# Designing a minibinder against thioredoxin

The target is thioredoxin from Bacillales.

Target sequence: MSINIASIDNYQELVKEGFVIVDFYTDFCAPCKRFAKILDDVDFEMSFVNIVKVNATHYPELAERFDIKASPTVLFYKDNVIVEQHVGVIEMEPLKEKIASYIY

Starting binder sequence: NKAARELLVILRLYSYQYPEAEIAYNIVQKYVEAGDVLESYRRALEFFDKVPESEDNKEFIKAMKELLKKLIKEKSQ

Predicted complex (target, then binder):
């Protein structure tokens, strides 16, 4: 699977189907960089998970739309519905557990 | 104004890591609420010009100044 970079134009297409993890991040953000490495590992290990990254600095309209006030912030989609929002880094093992909980 | 709202979103996001972003947020919000959008950008730029730069914040400050200069130019034309 792949990590997809969102814009205002493709965001809806990227989240409309299946299970999607959306990572809202900013430039100049050390915890965002650490979480990006965790997401790379998830993408490698769990190919059925779709990952979408949104640079909230470049797309503040998207950040405003979802009331994103801190970075990183994670949205979990299942079939076009936001099922959870998490502020901050999610470590690898808790993240895998959370993903497993939504698959079933 | 959409541009001013988006600037406030950006500054809020950066307030998490940069105290100067919170100060700039309050400056911008104050003038925008008074209807002085162009002045909000100018006052925020003046503030960032006075912020002591460090290795930790210099790239952030540079980026904010560039954004504010762009917004001032666009609003003035």
């Amino acid at each position: 699977m792949s990590i997809n970079i969102a814009s205002i134009d493709n965001y809806q297409e990227l989240v409309k189907e299946g299970f999607v993890i959306v990572d809202f991040y900013t430039d100049f953000c050390a915890p965002c960089k650490r979480f990006a490495k965790i997401l790379d590992d998830v993408d490698f290990e769990m190919s059925f998970v779709n990952i979408v990254k949104v640079n909230a600095t470049h797309y503040p309209e998207l950040a405003e739309r979802f009331d994103i006030k801190a970075s990183p912030t994670v949205l979990f989609y299942k079939d076009n519905v936001i099922v959870e929002q998490h502020v901050g880094v999610i470590e690898m093992e808790p993240l895998k557990e959370k993903i497993a909980s939504y698959i079933y | 104004n959409k541009a001013a709202r988006e600037l406030l979103v950006i500054l809020r996001l950066y307030s998490y890591q940069y105290p100067e972003a919170e100060i700039a947020y309050n400056i911008v919000q104050k003038y925008v609420e008074a209807g002085d959008v162009l002045e909000s950008y100018r006052r925020a730029l003046e503030f960032f010009d006075k912020v002591p730069e460090s290795e930790d914040n210099k790239e952030f400050i540079k980026a904010m100044k560039e954004l504010l200069k762009k917004l001032i130019k666009e609003k003035s034309q």

All structures and binding effects described here are computed predictions, not laboratory measurements.

## Variant 1

Is the binder's p.Val9Ile variant predicted to bind the target more strongly than the starting design?

Result: No, it appears to bind more weakly. Val9, in the binder's first helix, rests against target Pro60 and Glu64. With isoleucine there, the complex cannot be modelled reliably, perhaps because the site has no room for an extra carbon. The starting design remains the baseline, the best design so far, on which the next variant is built.

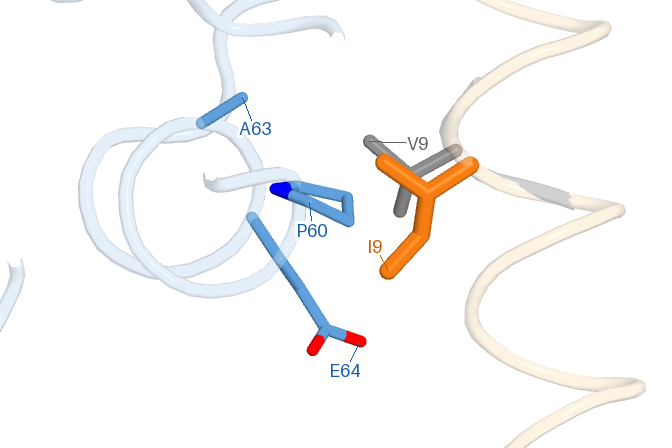
p.Val9Ile beside target Pro60, Ala63 and Glu64, with the old side chain in gray, the new one in orange and target residues in blue. Only one of the repeated predictions is pictured each time, with dashes for its possible hydrogen bonds; a bond that most other predictions lack is treated as absent in the text.

## Variant 2

For predicted binding to the target, is p.Leu13Ile an upgrade or a downgrade?

Result: An upgrade. Leu13, also in the first helix, touches target Thr26, Ala56, Ile68, Lys69 and Ala70. Isoleucine keeps only the stretch from Ile68 to Ala70. Meanwhile, binder Ile10 gains contact with target Thr57, and binder Tyr14 stops packing against target Asp27. Isoleucine branches closer to the backbone and may let the helix settle more comfortably, though the contacts alone do not explain the gain. This variant becomes the baseline.

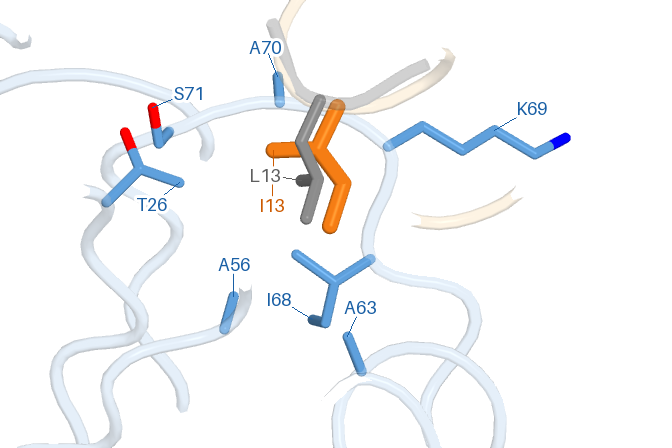
p.Leu13Ile with target Thr26, Ala56 and the Ile68 to Ser71 loop.

## Variant 3

Suppose p.Arg5Asp were introduced into the binder. What would happen to its predicted binding?

Result: It would probably weaken. Arg5, near the start of the first helix, lies against target Glu64 and forms a salt bridge with it. Aspartate is short, shares the glutamate's negative charge and makes no lasting contact with the target. Binder Ile13 picks up target Ala56 and Thr57, but binder Tyr14 loses its hydrogen bond to the target's Asp27 backbone. Losing the charge pair is the likely cost, and Arg5 stays.

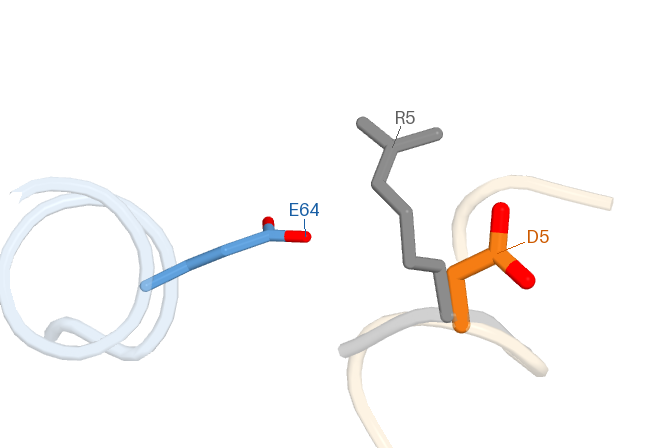
p.Arg5Asp next to target Glu64.

## Variant 4

Characterise the predicted binding outcome of p.Tyr14Lys.

Result: Severely impaired binding. Tyr14, in the first helix, packs against target Thr26, Phe28 and Thr57 and hydrogen-bonds to the Asp27 backbone. The lysine variant has no dependable bound structure. A flexible, charged chain is probably a poor substitute for a flat ring on this patch. The baseline keeps Tyr14.

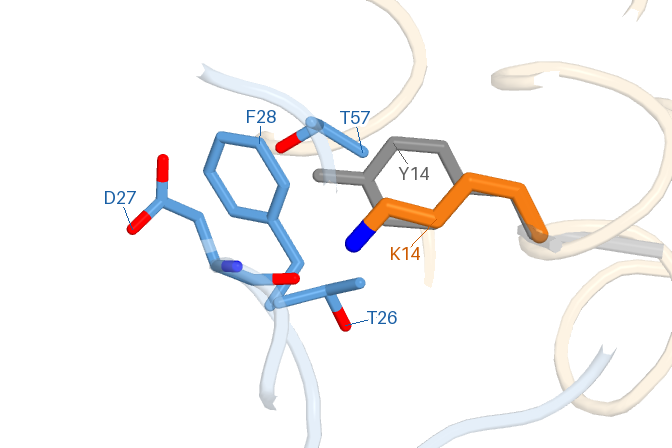
p.Tyr14Lys overlaid on the baseline's pose, with target Thr26, Asp27, Phe28 and Thr57.

## Variant 5

Is the p.Glu6Ala variant predicted to bind the target more strongly?

Result: No, it appears comparable. Glu6, in the first helix, touches target Pro60 and sits near the similarly charged target Glu61. Alanine removes that pairing of negative charges and still reaches Pro60. Either the repulsion is mild, or relieving it is offset by having a smaller side chain. The replacement is not carried forward.

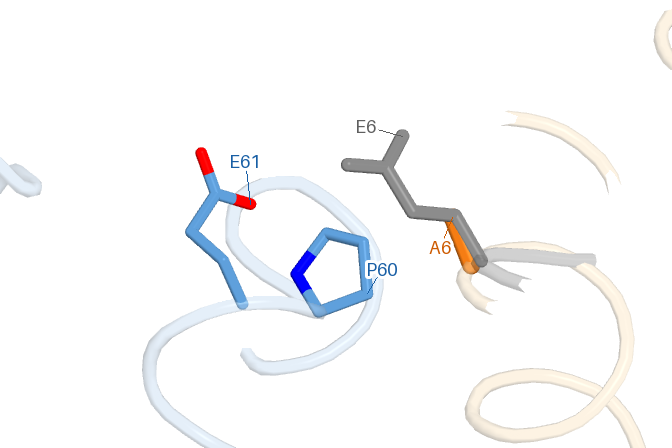
p.Glu6Ala beside target Pro60 and Glu61.

## Variant 6

For predicted binding to the target, is p.Tyr14Thr an upgrade or a downgrade?

Result: A major downgrade. As with lysine, no convincing binding arrangement emerges. Threonine has a hydroxyl group, but is probably too short to span target Thr26, Phe28 and Thr57 or to reach the Asp27 backbone. Together, the variants at this position suggest that tyrosine's size and ring shape matter, and the baseline retains it.

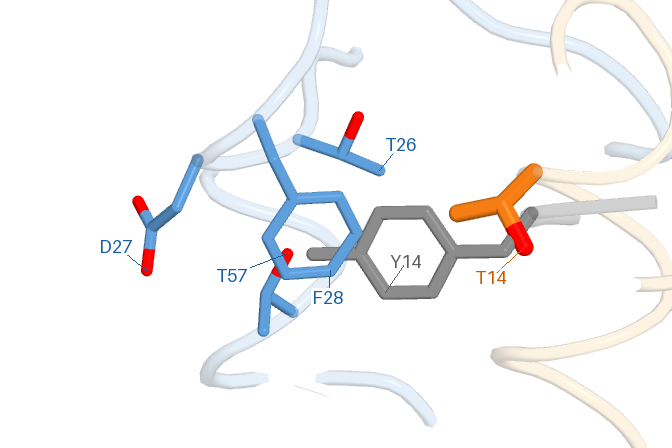
p.Tyr14Thr with target Thr26, Asp27, Phe28 and Thr57.

## Variant 7

Suppose p.Glu59Asp were introduced into the binder. What would happen to its predicted binding?

Result: Probably little change at all. Glu59, in the binder's fourth helix, leans on target Phe28, and the shorter aspartate does too. Binder Gln17 gains a contact with target Cys29, to no evident benefit. Side-chain length seems to matter little here, and the baseline is unchanged.

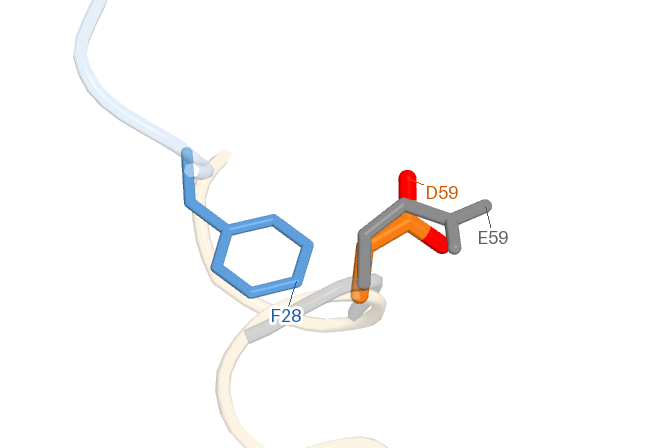
p.Glu59Asp next to target Phe28.

## Variant 8

Characterise the predicted binding outcome of p.Glu6Tyr.

Result: Improved binding. Glutamate touches target Pro60 while placing a negative charge near Glu61, whereas the neutral tyrosine packs against both. Farther along the helix, binder Tyr16 gains contact with target Ser71. Since alanine also removes the charge without helping, the benefit probably comes from the ring's broader surface, and aromatic rings often pack well against proline. Tyr6 joins Ile13 in the baseline.

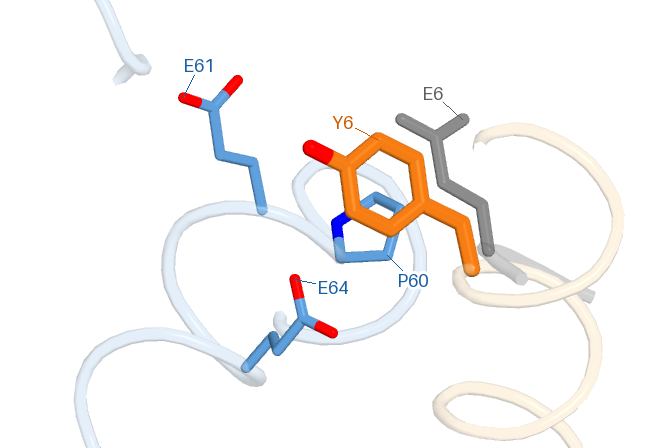
p.Glu6Tyr with target Pro60, Glu61 and Glu64.

## Variant 9

Is the p.Arg5Gln variant predicted to bind the target more strongly?

Result: No, it appears to bind more weakly. Glutamine cannot form arginine's salt bridge with target Glu64 and finds no stable partner. Binder Tyr14 also loses its packing against target Thr57. Because a neutral residue falls short as well as an acidic one, avoiding repulsion seems insufficient: the position appears to need arginine's positive charge, its reach, or both. Arg5 is kept.

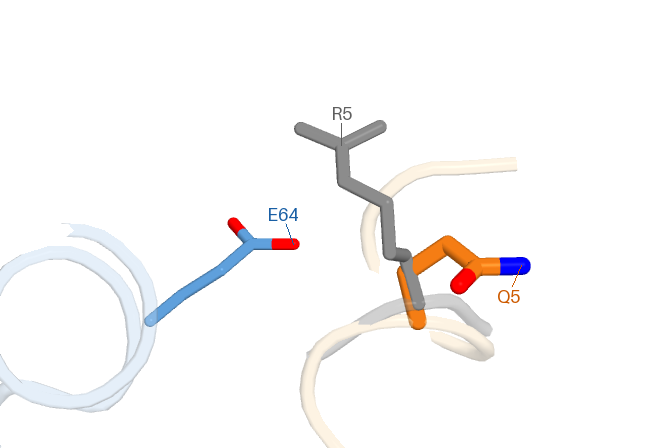
p.Arg5Gln next to target Glu64.

## Variant 10

For predicted binding to the target, is p.Gln17His an upgrade or a downgrade?

Result: A large upgrade. Gln17, at the end of the first helix, lies against target Cys29 and Pro31. Histidine preserves that packing and adds hydrogen bonds to both the backbone and the side chain of target Ser71. Its rigid ring probably holds its nitrogens in place for bonding better than flexible glutamine can. The baseline now carries Tyr6, Ile13 and His17.

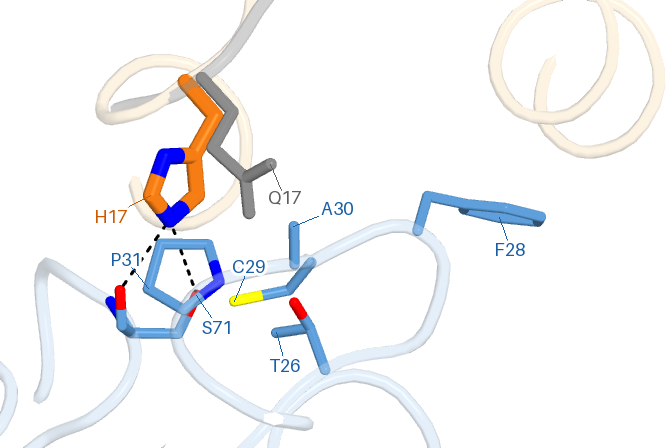
p.Gln17His among target Phe28, Cys29, Pro31 and Ser71.

## Variant 11

Suppose p.Ile13Glu were introduced into the binder. What would happen to its predicted binding?

Result: It would probably weaken sharply. In the current baseline, Ile13 nestles against target Thr57, Ile68, Lys69 and Ala70. With glutamate, the binder cannot be placed on the target with confidence. Burying a carboxylate on this largely nonpolar surface is likely to be costly, and the nearby Lys69 does not appear to compensate. Ile13 stays.

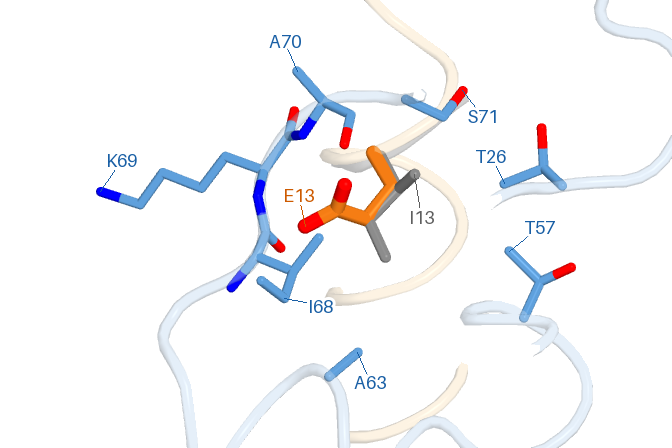
p.Ile13Glu overlaid on the baseline's pose, with target Thr57, Ile68, Lys69 and Ala70.

## Variant 12

Characterise the predicted binding outcome of p.Glu59Asp, now that the baseline includes Tyr6 and His17.

Result: Essentially unchanged binding. Aspartate again touches target Phe28 just as glutamate does. The gains made in the first helix do not seem to make this fourth-helix position any more sensitive to shortening. The baseline keeps Glu59.

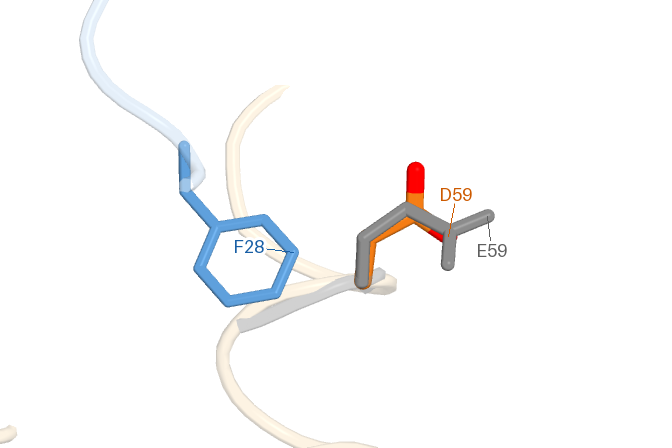
p.Glu59Asp beside target Phe28.

## Variant 13

Is the p.Tyr16Gln variant predicted to bind the target more strongly?

Result: No, it appears to bind more weakly. Tyr16, late in the first helix, covers target Ala70, Ser71 and Val87. Glutamine packs only against Ala70, although it hydrogen-bonds to the Ser71 backbone. Elsewhere, binder Tyr14 regains its hydrogen bond to the target's Asp27 backbone, and binder Val9 slips off target Pro60. The added hydrogen bonds apparently do not repay the lost packing, so Tyr16 is retained.

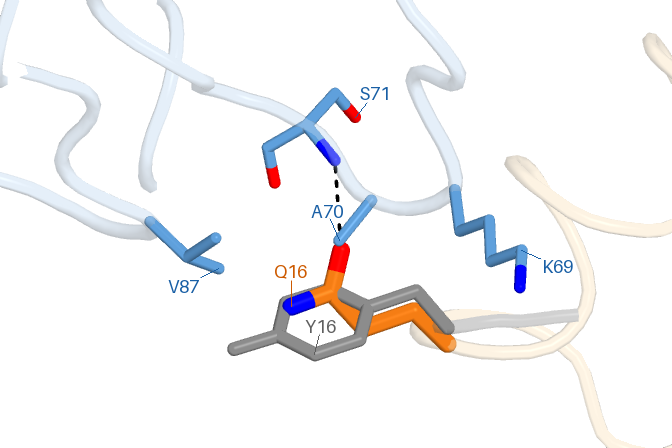
p.Tyr16Gln with target Lys69, Ala70, Ser71 and Val87.

## Variant 14

For predicted binding to the target, is p.Ile13Ser an upgrade or a downgrade?

Result: A steep downgrade. The serine variant yields no trustworthy model of the complex. This small, polar residue probably leaves a gap where isoleucine meets target Thr57 and Ile68 to Ala70. Serine is uncharged, so its result and glutamate's together point to a need for nonpolar bulk. The baseline is unchanged.

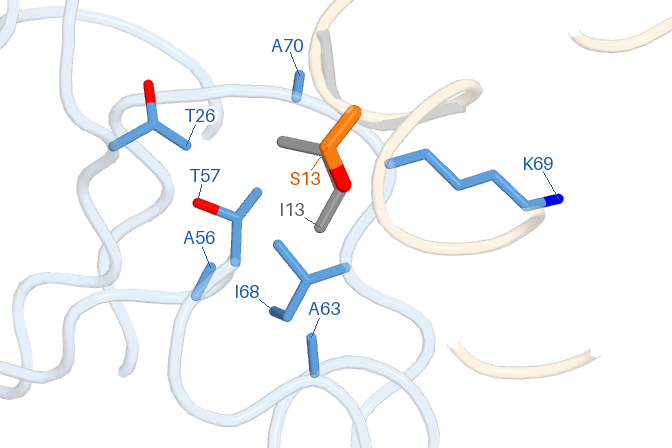
p.Ile13Ser overlaid on the baseline's pose, with target Thr57, Ile68, Lys69 and Ala70.

## Variant 15

Suppose p.Ile10Ala were introduced into the binder. What would happen to its predicted binding?

Result: It would probably weaken. Ile10, midway along the first helix, spans target Thr57 and Pro60. Alanine still touches Thr57 but no longer reaches Pro60. The missing hydrophobic contact is the likely cause, and Ile10 remains.

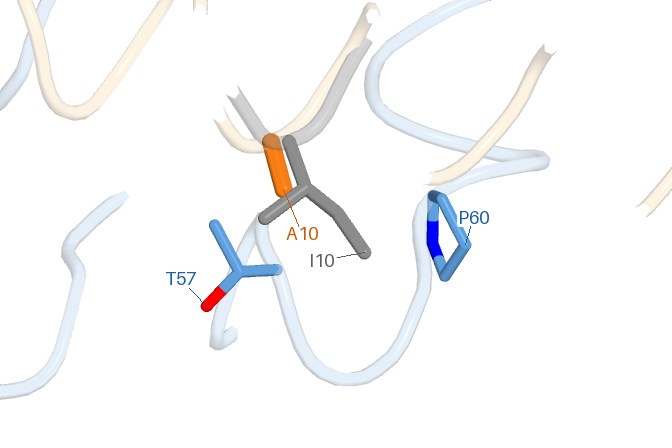
p.Ile10Ala beside target Thr57 and Pro60.

## Variant 16

Characterise the predicted binding outcome of p.Glu59Met.

Result: Essentially unchanged binding. Methionine rests on target Phe28, as glutamate does. A nonpolar side chain might seem a better match for an aromatic ring, yet it brings no new partner and no clear gain. This contact is probably peripheral, and the replacement is not adopted.

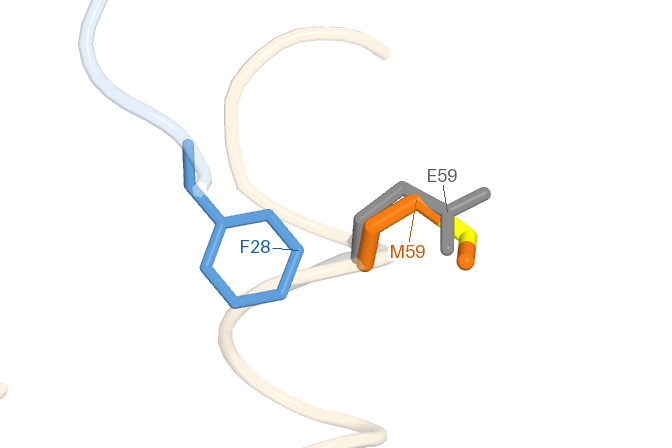
p.Glu59Met next to target Phe28.

## What the predictions favor for this target

The best design is p.Glu6Tyr + p.Leu13Ile + p.Gln17His. It is predicted to bind far better than the starting design, and its interface is modelled with confidence.

Final binder sequence: NKAARYLLVILRIYSYHYPEAEIAYNIVQKYVEAGDVLESYRRALEFFDKVPESEDNKEFIKAMKELLKKLIKEKSQ

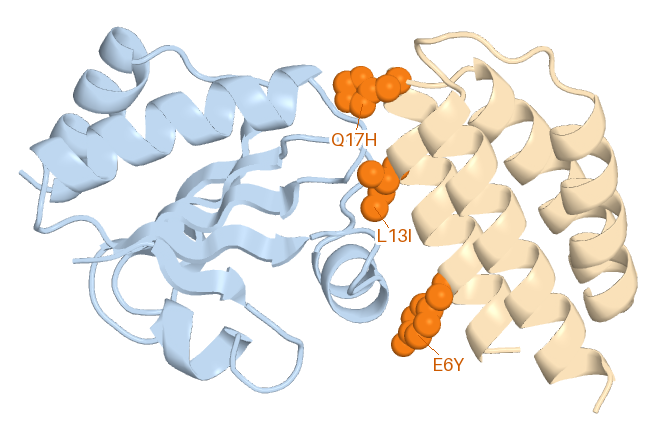
The final complex, with the target in pale blue, the binder in pale orange and the side chains that differ from the start as orange spheres.

The binder's first helix carries most of the interface. At its centre, the predictions favor nonpolar side chains of the right shape: valine at position 9 and isoleucine at 10 against target Pro60, and isoleucine at 13 against target Ile68 to Ala70.

Around this core they favor rings. Tyrosine suits position 6 over target Pro60 and Glu61, position 14 against Thr26, Phe28 and Thr57, and position 16 over Ala70, Ser71 and Val87. Histidine at 17 combines packing with hydrogen bonds to target Ser71, and arginine at 5 supplies a positive partner for target Glu64. Binder Tyr18, Glu59, Phe60 and Ala63 gather around target Phe28. Of these, only position 59 is varied, and it accepts aspartate or methionine with little effect.

The predictions most strongly disfavor charged or small polar replacements at positions 13 and 14. They also argue against enlarging Val9, shrinking Ile10, giving up the charge of Arg5, or trading the ring of Tyr16 for a hydrogen bond.